# Shaping an antibody around a fungal DRBM domain

A tryptophan at the end of a helix, almost at the C-terminus, marks the site studied here on a DRBM domain-containing protein from Fistulina hepatica ATCC 64428. The binder is an antibody Fv. Every structure and outcome below is a computed prediction, untested at the bench.

Target: MNNQHIDGSVRLNNYLQAKNRLNALNYEQYMEGPRNAPTWTVRVKIDGVVLGSASGRQIHIARDLAANQALETLIQAWGY

Starting antibody: VH: QVQLQQPGAELVQPGTSVRLSCKASGYLFFLYTMHWVKQRPGQGLEWIGEIDALDGSTNYNEKFKTKATLTVDKSSSTAYMQLSSLTSEDSAVYYCTRSQFSNSYLAYWGQGTLVTVSA VL: DIQMTQSPASLSASVGETVTITCRASGNINKKLAWYQQKQGKSPQLLVYNANKLADGVPSRFSGSESGTQYSLKINSLQPEDFGSYYCQHYSNRPLTFGSGTKLELK

Structure prediction before any mutation:
């Protein structure tokens, strides 16, 4: 399986599905700054608690970074 | 550093109930599973049950299903076990201990509460 | 329910000896087995998980192994602080069950 090329949001989704915990996942997203050059912030929440957060010019990159942060915390708590 | 704080002792009368507490610190309480383990003096270890701090779901050893009730309070990071209809058989040390959700090896233990049920 | 048959119940040994404690599971537990040390008057402490993985801070003289449904804890070059009680525990399903314990005493 080539998991090294799956982005952070896909990795997190697959992990939560394997643990039967996908329904605990929520994303929060918002933008700041100039209308024509916004900065996106993405927060990954598990049961309403933020476990990952990232910002950047491209929302999908911010989402993947936030998801990877959350995944690291979840693997420590839940195991592989 | 992970800590599970339990009161050292409880002296209780037969036929009553007691609620034991386990105050957690040093980790994200809501992500882990709390277990309770009984040890009578000079005896081995018995698993009582577990509670998932995320959703409050429980699994009980059938032997303790009517004796013990497990709850959590996420806001105070505290797990509770209520023991009902106490008899001398319930005199023991009771440990709280934490595991991962998917792997139930018990890496962190409280110091235990000695429950003495006296006539 | 899966039962853990632990042996021996007690063991006398001298400092520097090598000892082995065993647990046999009544069914397949797929390496979902932990070992604990409990010193007199203290809480149990995790030594080994997943049959053969040392917990953080556990000296390398401890090792776990398995063959089929039989699991072993080996303590090489026994030290004075190693005396106490040892328990195995499976976590392959529910209920979680412990072996009956092995009391390791100084000869």
């Amino acid at each position: 399986m080539n998991n090294q090329h799956i982005d952070g949001s896909v990795r997190l989704n697959n992990y939560l599905q394997a643990k039967n915990r996908l329904n605990a996942l929520n994303y929060e997203q918002y933008m700041e700054g100039p209308r024509n050059a916004p900065t996106w912030t993405v927060r990954v929440k598990i049961d309403g608690v933020v476990l990952g957060s990232a910002s950047g010019r491209q929302i999908h990159i911010a989402r993947d970074l936030a998801a990877n942060q959350a995944l690291e915390t979840l693997i420590q708590a839940w195991g592989y | 550093q992970v800590q599970l704080q339990q009161p050292g002792a409880e002296l209780v009368q037969p036929g009553t109930s007691v609620r034991l507490s386990c105050k957690a610190s040093g980790y994200l309480f809501f992500l882990y599973t709390m277990h309770w383990v009984k040890q009578r003096p000079g005896q081995g270890l018995e698993w009582i049950g577990e509670i998932d701090a995320l959703d409050g779901s429980t699994n009980y050893n059938e032997k303790f299903k009517t004796k013990a009730t497990l709850t959590v309070d996420k806001s105070s990071s505290t797990a509770y076990m209520q023991l009902s209809s106490l008899t001398s058989e319930d005199s023991a040390v009771y440990y709280c201990t934490r595991s991962q959700f998917s792997n139930s090896y018990l890496a962190y233990w409280g110091q235990g509460t000695l429950v003495t049920v006296s006539a | 329910d899966i039962q853990m048959t632990q042996s021996p119940a007690s063991l006398s040994a001298s400092v520097g000896e090598t000892v082995t404690i065993t647990c046999r599971a009544s069914g397949n537990i797929n390496k979902k087995l932990a070992w604990y040390q409990q010193k007199q008057g203290k809480s149990p402490q995790l030594l080994v998980y997943n049959a053969n993985k040392l917990a953080d801070g556990v000296p390398s003289r401890f090792s776990g192994s398995e063959s089929g449904t039989q699991y072993s804890l080996k303590i090489n070059s026994l030290q004075p602080e190693d005396f106490g009680s040892y328990y195995c525990q499976h976590y392959s399903n529910r209920p979680l069950t412990f072996g009956s314990g092995t009391k390791l005493e100084l000869k």

Numbering is sequential along each chain, rather than following an antibody scheme. Each round makes one substitution in the incumbent, the best design so far.

## Round 1: heavy-chain N103D

In CDR-H3, N103 only grazes target W78, G79 and Y80. The antibody bearing N103D is predicted to bind far worse than the incumbent. No reliable pose emerges, and such faint original contacts do not explain the loss.

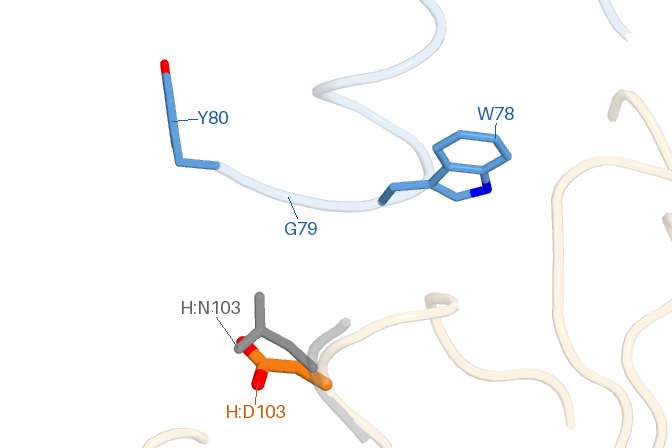
Heavy-chain N103D beside target W78, G79 and Y80, with the old side chain gray, the new one orange and target residues blue. Dashes in these pictures mark polar contacts in a single prediction; the text goes by what most predictions agree on, which may be fewer bonds.

## Round 2: heavy-chain F101E

Also in CDR-H3, F101 rests against target R21 and W78 and shares a backbone hydrogen bond with A77. Given F101E, the model expects greatly diminished binding. It cannot place the antibody with confidence, so this design may depend on nonpolar packing that glutamate cannot supply.

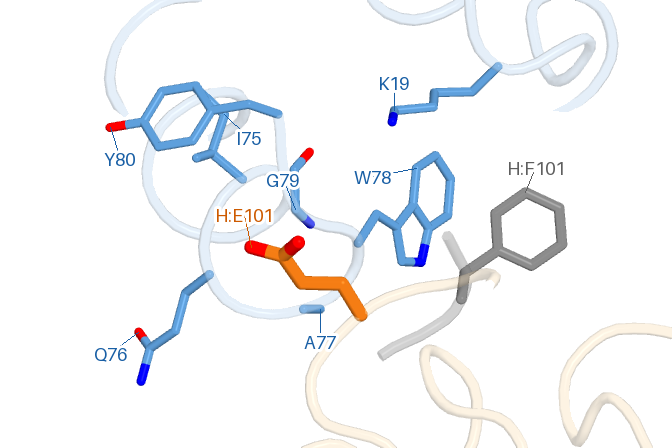
Heavy-chain F101E laid onto the earlier pose, near target K19, A77 and W78.

## Round 3: heavy-chain L54I

L54, in CDR-H2, lies against target R21 and D47. Introduced into the incumbent, L54I produces a loss in predicted binding. The pose becomes uncertain. Isoleucine is as hydrophobic as leucine but branches nearer the backbone, suggesting that shape matters.

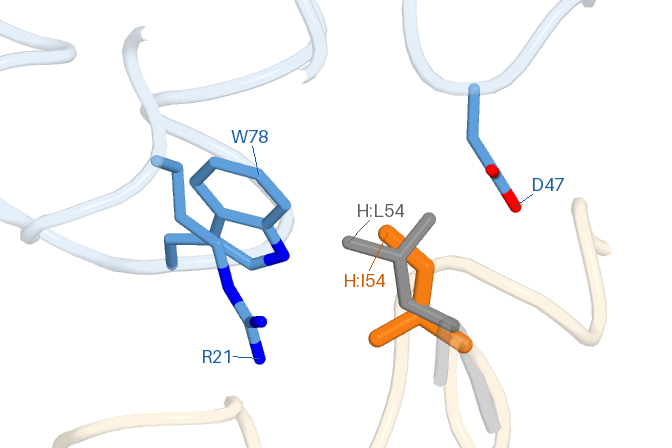
Heavy-chain L54I with target R21, D47 and W78.

## Round 4: heavy-chain L31Y

L31, in CDR-H1, nestles among target L51, L74, A77 and W78, and its backbone hydrogen-bonds to W78. With L31Y, the antibody is predicted to stick far less well. No convincing complex forms, perhaps because tyrosine is too bulky for this hydrophobic niche.

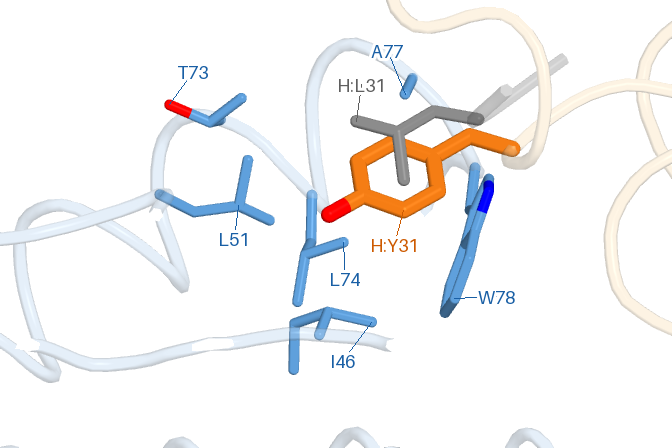
Heavy-chain L31Y among target L51, L74, A77 and W78.

## Round 5: heavy-chain S102T

S102, in CDR-H3, hydrogen-bonds to target K19 and makes two more such bonds to the W78 backbone. Given S102T, expected binding falls sharply. The model finds no dependable pose. Threonine keeps the hydroxyl, but its extra methyl group may crowd this close approach.

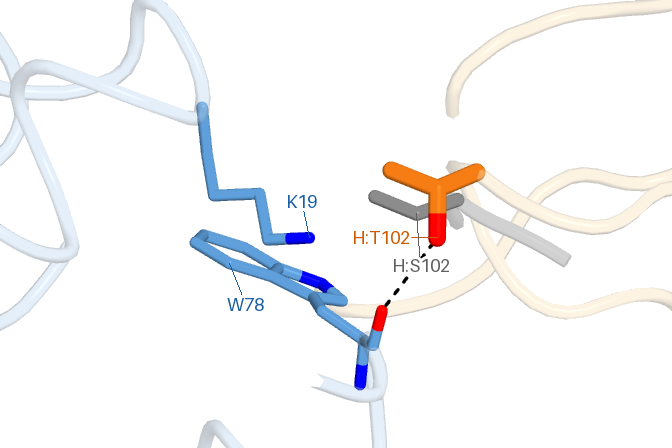
Heavy-chain S102T beside target K19 and W78.

## Round 6: heavy-chain L54V

L54V shortens the side chain that meets target R21 and D47. It produces a loss in computed binding, again without a trustworthy pose. Valine shares isoleucine's early branch and probably lacks the reach to cover this surface.

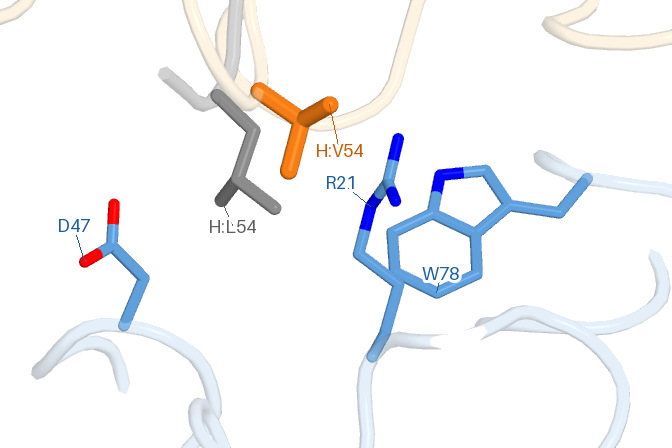
Heavy-chain L54V with target R21, D47 and W78.

## Round 7: heavy-chain L54F

L54F puts an aromatic ring in place of the leucine touching target R21 and D47. This antibody is predicted to bind better and becomes the incumbent.

F54 keeps both neighbors and also reaches target A24, I46 and W78. The broad, nonpolar ring likely fills space that leucine leaves open, outweighing a lost salt bridge between heavy-chain framework K74 and target D47.

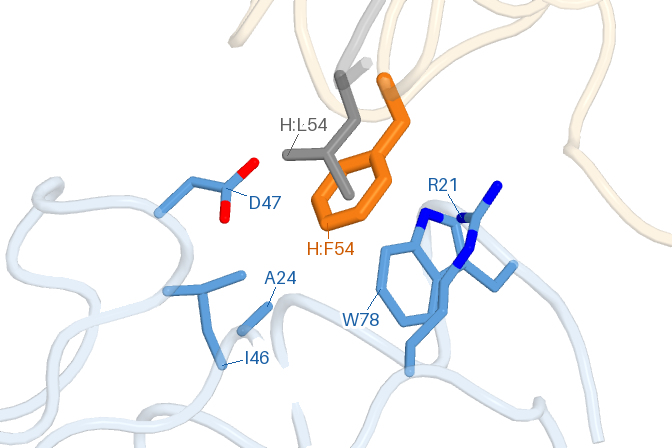
Heavy-chain L54F among target R21, A24, I46, D47 and W78.

## Round 8: heavy-chain F54T

F54T replaces the ring now contacting target R21, A24, I46, D47 and W78. The model expects much weaker binding and offers no credible pose. Small, polar and branched near the backbone, threonine presumably leaves this pocket unfilled.

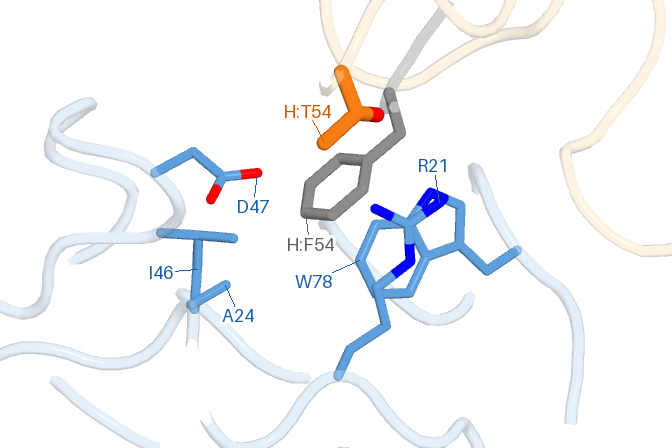
Heavy-chain F54T among target R21, A24, I46, D47 and W78.

## Round 9: heavy-chain Y32D

Y32, in CDR-H1, leans on target A77. Introducing Y32D produces a large loss in predicted binding. The antibody's placement becomes unreliable, possibly because a short, charged side chain covers alanine's methyl group poorly.

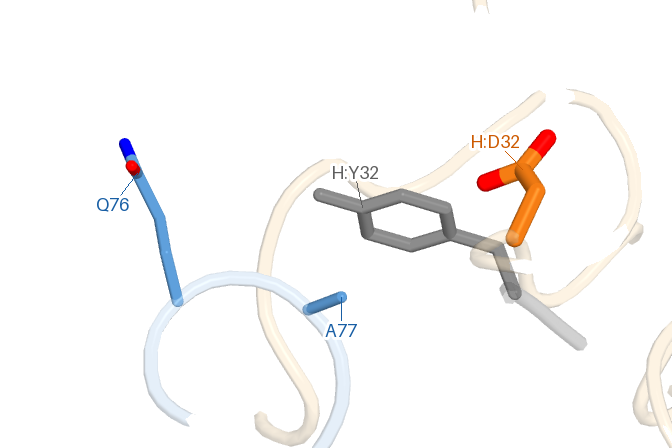
Heavy-chain Y32D beside target Q76 and A77.

## Round 10: heavy-chain F101L

F101 still touches target R21 and W78, with its backbone bonded to A77. The antibody bearing F101L is predicted to stick better, so it takes over as incumbent.

L101 retains the W78 packing and the A77 bond but leaves R21, which gains a salt bridge with heavy-chain D55. Heavy-chain S102 loses its bond to target K19 and its backbone-to-backbone bond with W78. Removing the ring may let R21 pair more favorably with CDR-H2.

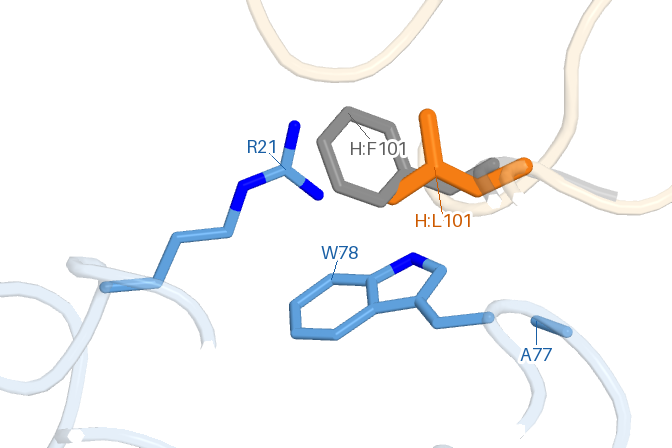
Heavy-chain F101L with target R21, A77 and W78.

## Round 11: heavy-chain L31Y

L31Y returns in the updated antibody, where L31 contacts target L74, A77 and W78 and keeps its backbone bond to W78. Expected binding is greatly diminished, with no secure pose. The same result in two backgrounds supports the idea of a niche too tight for tyrosine.

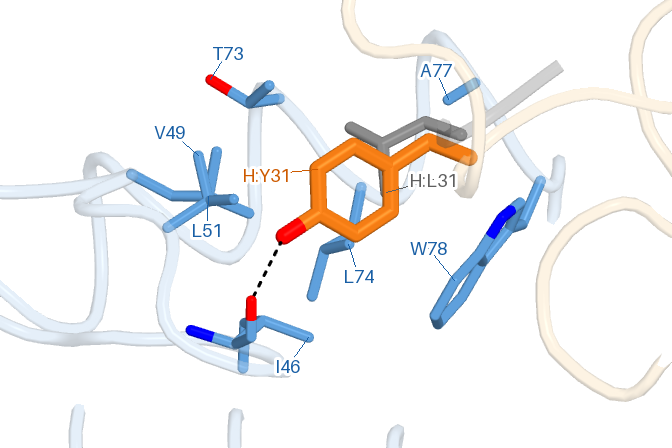
Heavy-chain L31Y among target L74, A77 and W78.

## Round 12: heavy-chain L101E

L101E puts a charge where leucine rests on target W78 and bonds through its backbone to A77. It produces a gain in predicted binding, and this variant becomes the incumbent.

E101 lies against target A77, while heavy-chain S102 takes over the A77 backbone bond and the W78 packing, giving up its remaining bond to W78. Heavy-chain Q100 loses its bond to target Q76 and its contact with A77. The loop seems to resettle, though these contacts do not clearly explain the gain.

This antibody differs from the round 2 variant only by heavy-chain F54, which therefore accounts for their opposite fates. Plausibly, once F54 packs against target W78, position 101 no longer has to.

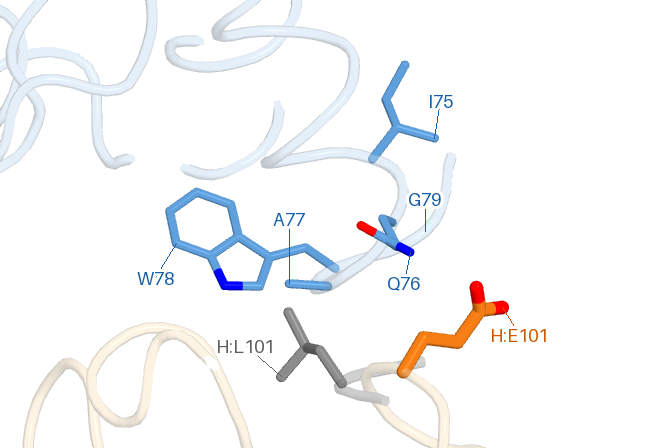
Heavy-chain L101E near target Q76, A77 and W78, with the old binder laid onto the new pose.

## Round 13: heavy-chain Y32T

Y32T shrinks the side chain covering target A77. This antibody is predicted to bind far worse, and its pose is unresolved. Since neutral threonine fares poorly just as aspartate does, the missing ring is a likelier cause than charge alone.

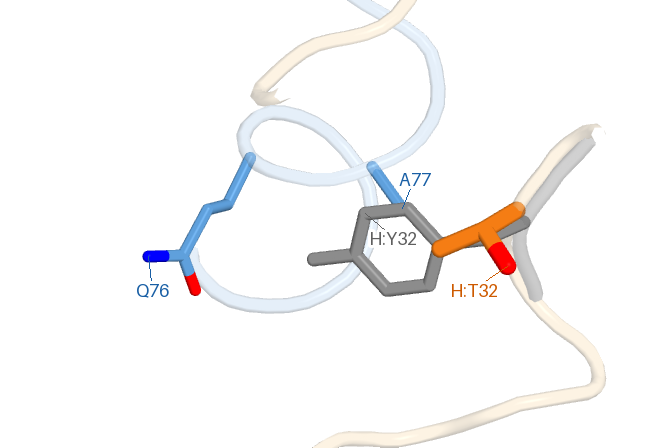
Heavy-chain Y32T laid onto the earlier pose, beside target Q76 and A77.

## Round 14: heavy-chain F30V

F30, in CDR-H1, covers the target strand residues I46 and V49. Given F30V, the model expects a steep drop in binding. V30 loses I46 and merely brushes V49, apparently too short to span both. The salt bridge from heavy-chain K74 to target D47 returns but does not compensate.

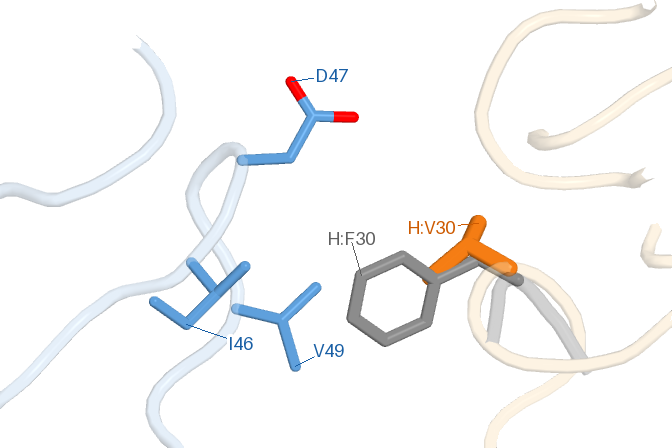
Heavy-chain F30V with target I46, D47 and V49.

## Round 15: heavy-chain F54Y

F54Y adds a hydroxyl to the ring seated among target R21, A24, I46, D47 and W78. It produces a large loss in computed binding, and no firm pose remains. The pocket may lack either room or a hydrogen-bond partner for that hydroxyl.

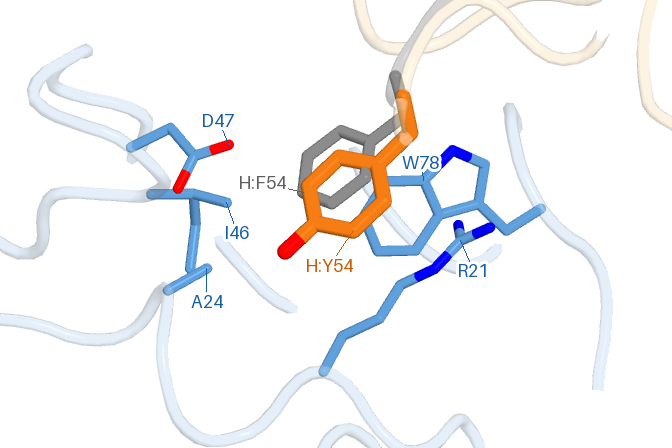
Heavy-chain F54Y among target R21, A24, I46, D47 and W78.

## Round 16: heavy-chain F30L

F30L swaps the ring over target I46 and V49 for a branched aliphatic group. The antibody is predicted to hold on far less well. L30 keeps V49 but misses I46, while heavy-chain L31 and K74 regain target L51 and D47, respectively. As with valine, losing I46 looks like the costly step.

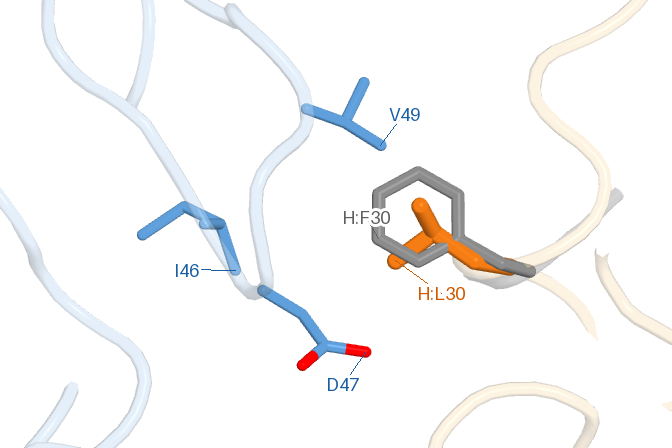
Heavy-chain F30L with target I46, D47 and V49.

## The resulting antibody

The best design is the round 12 incumbent, carrying heavy-chain L54F and F101E, the latter reached through leucine. It is predicted to bind far better than the starting antibody, with a confidently modelled interface.

Final antibody: VH: QVQLQQPGAELVQPGTSVRLSCKASGYLFFLYTMHWVKQRPGQGLEWIGEIDAFDGSTNYNEKFKTKATLTVDKSSSTAYMQLSSLTSEDSAVYYCTRSQESNSYLAYWGQGTLVTVSA VL: DIQMTQSPASLSASVGETVTITCRASGNINKKLAWYQQKQGKSPQLLVYNANKLADGVPSRFSGSESGTQYSLKINSLQPEDFGSYYCQHYSNRPLTFGSGTKLELK

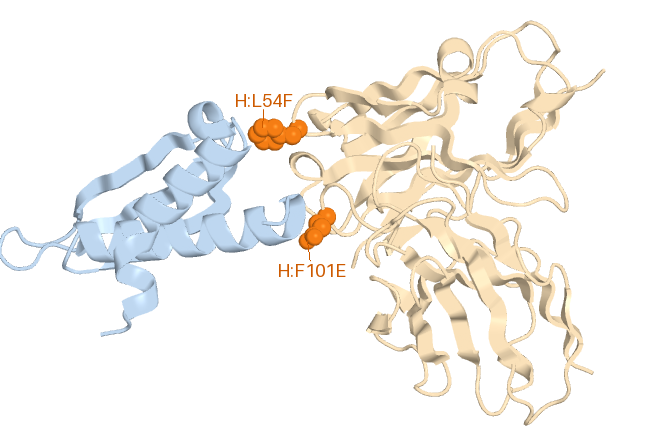
The final complex, with the target pale blue, the binder pale orange and side chains that differ from the start as orange spheres.

## What this target wants

The predictions favor close nonpolar packing around target W78, A77 and I46, supplied by the heavy chain rather than the light chain. Heavy-chain F54 fills the pocket between target R21 and W78, F30 spans I46 and V49, L31 fits against the helix, and Y32 covers A77. Heavy-chain D52 and D55 form salt bridges with target R21, although neither is varied here.

In CDR-H3, the predictions favor a small serine at 102, whose backbone bonds to target A77. Glutamate is preferred at 101, but only with F54 in place.

The changes to avoid, according to the model, are smaller side chains at heavy-chain 30 and 32, tyrosine at 31 or 54, and early-branching residues at 54 or 102. Aspartate at 103 is also disfavored, at least in the starting antibody.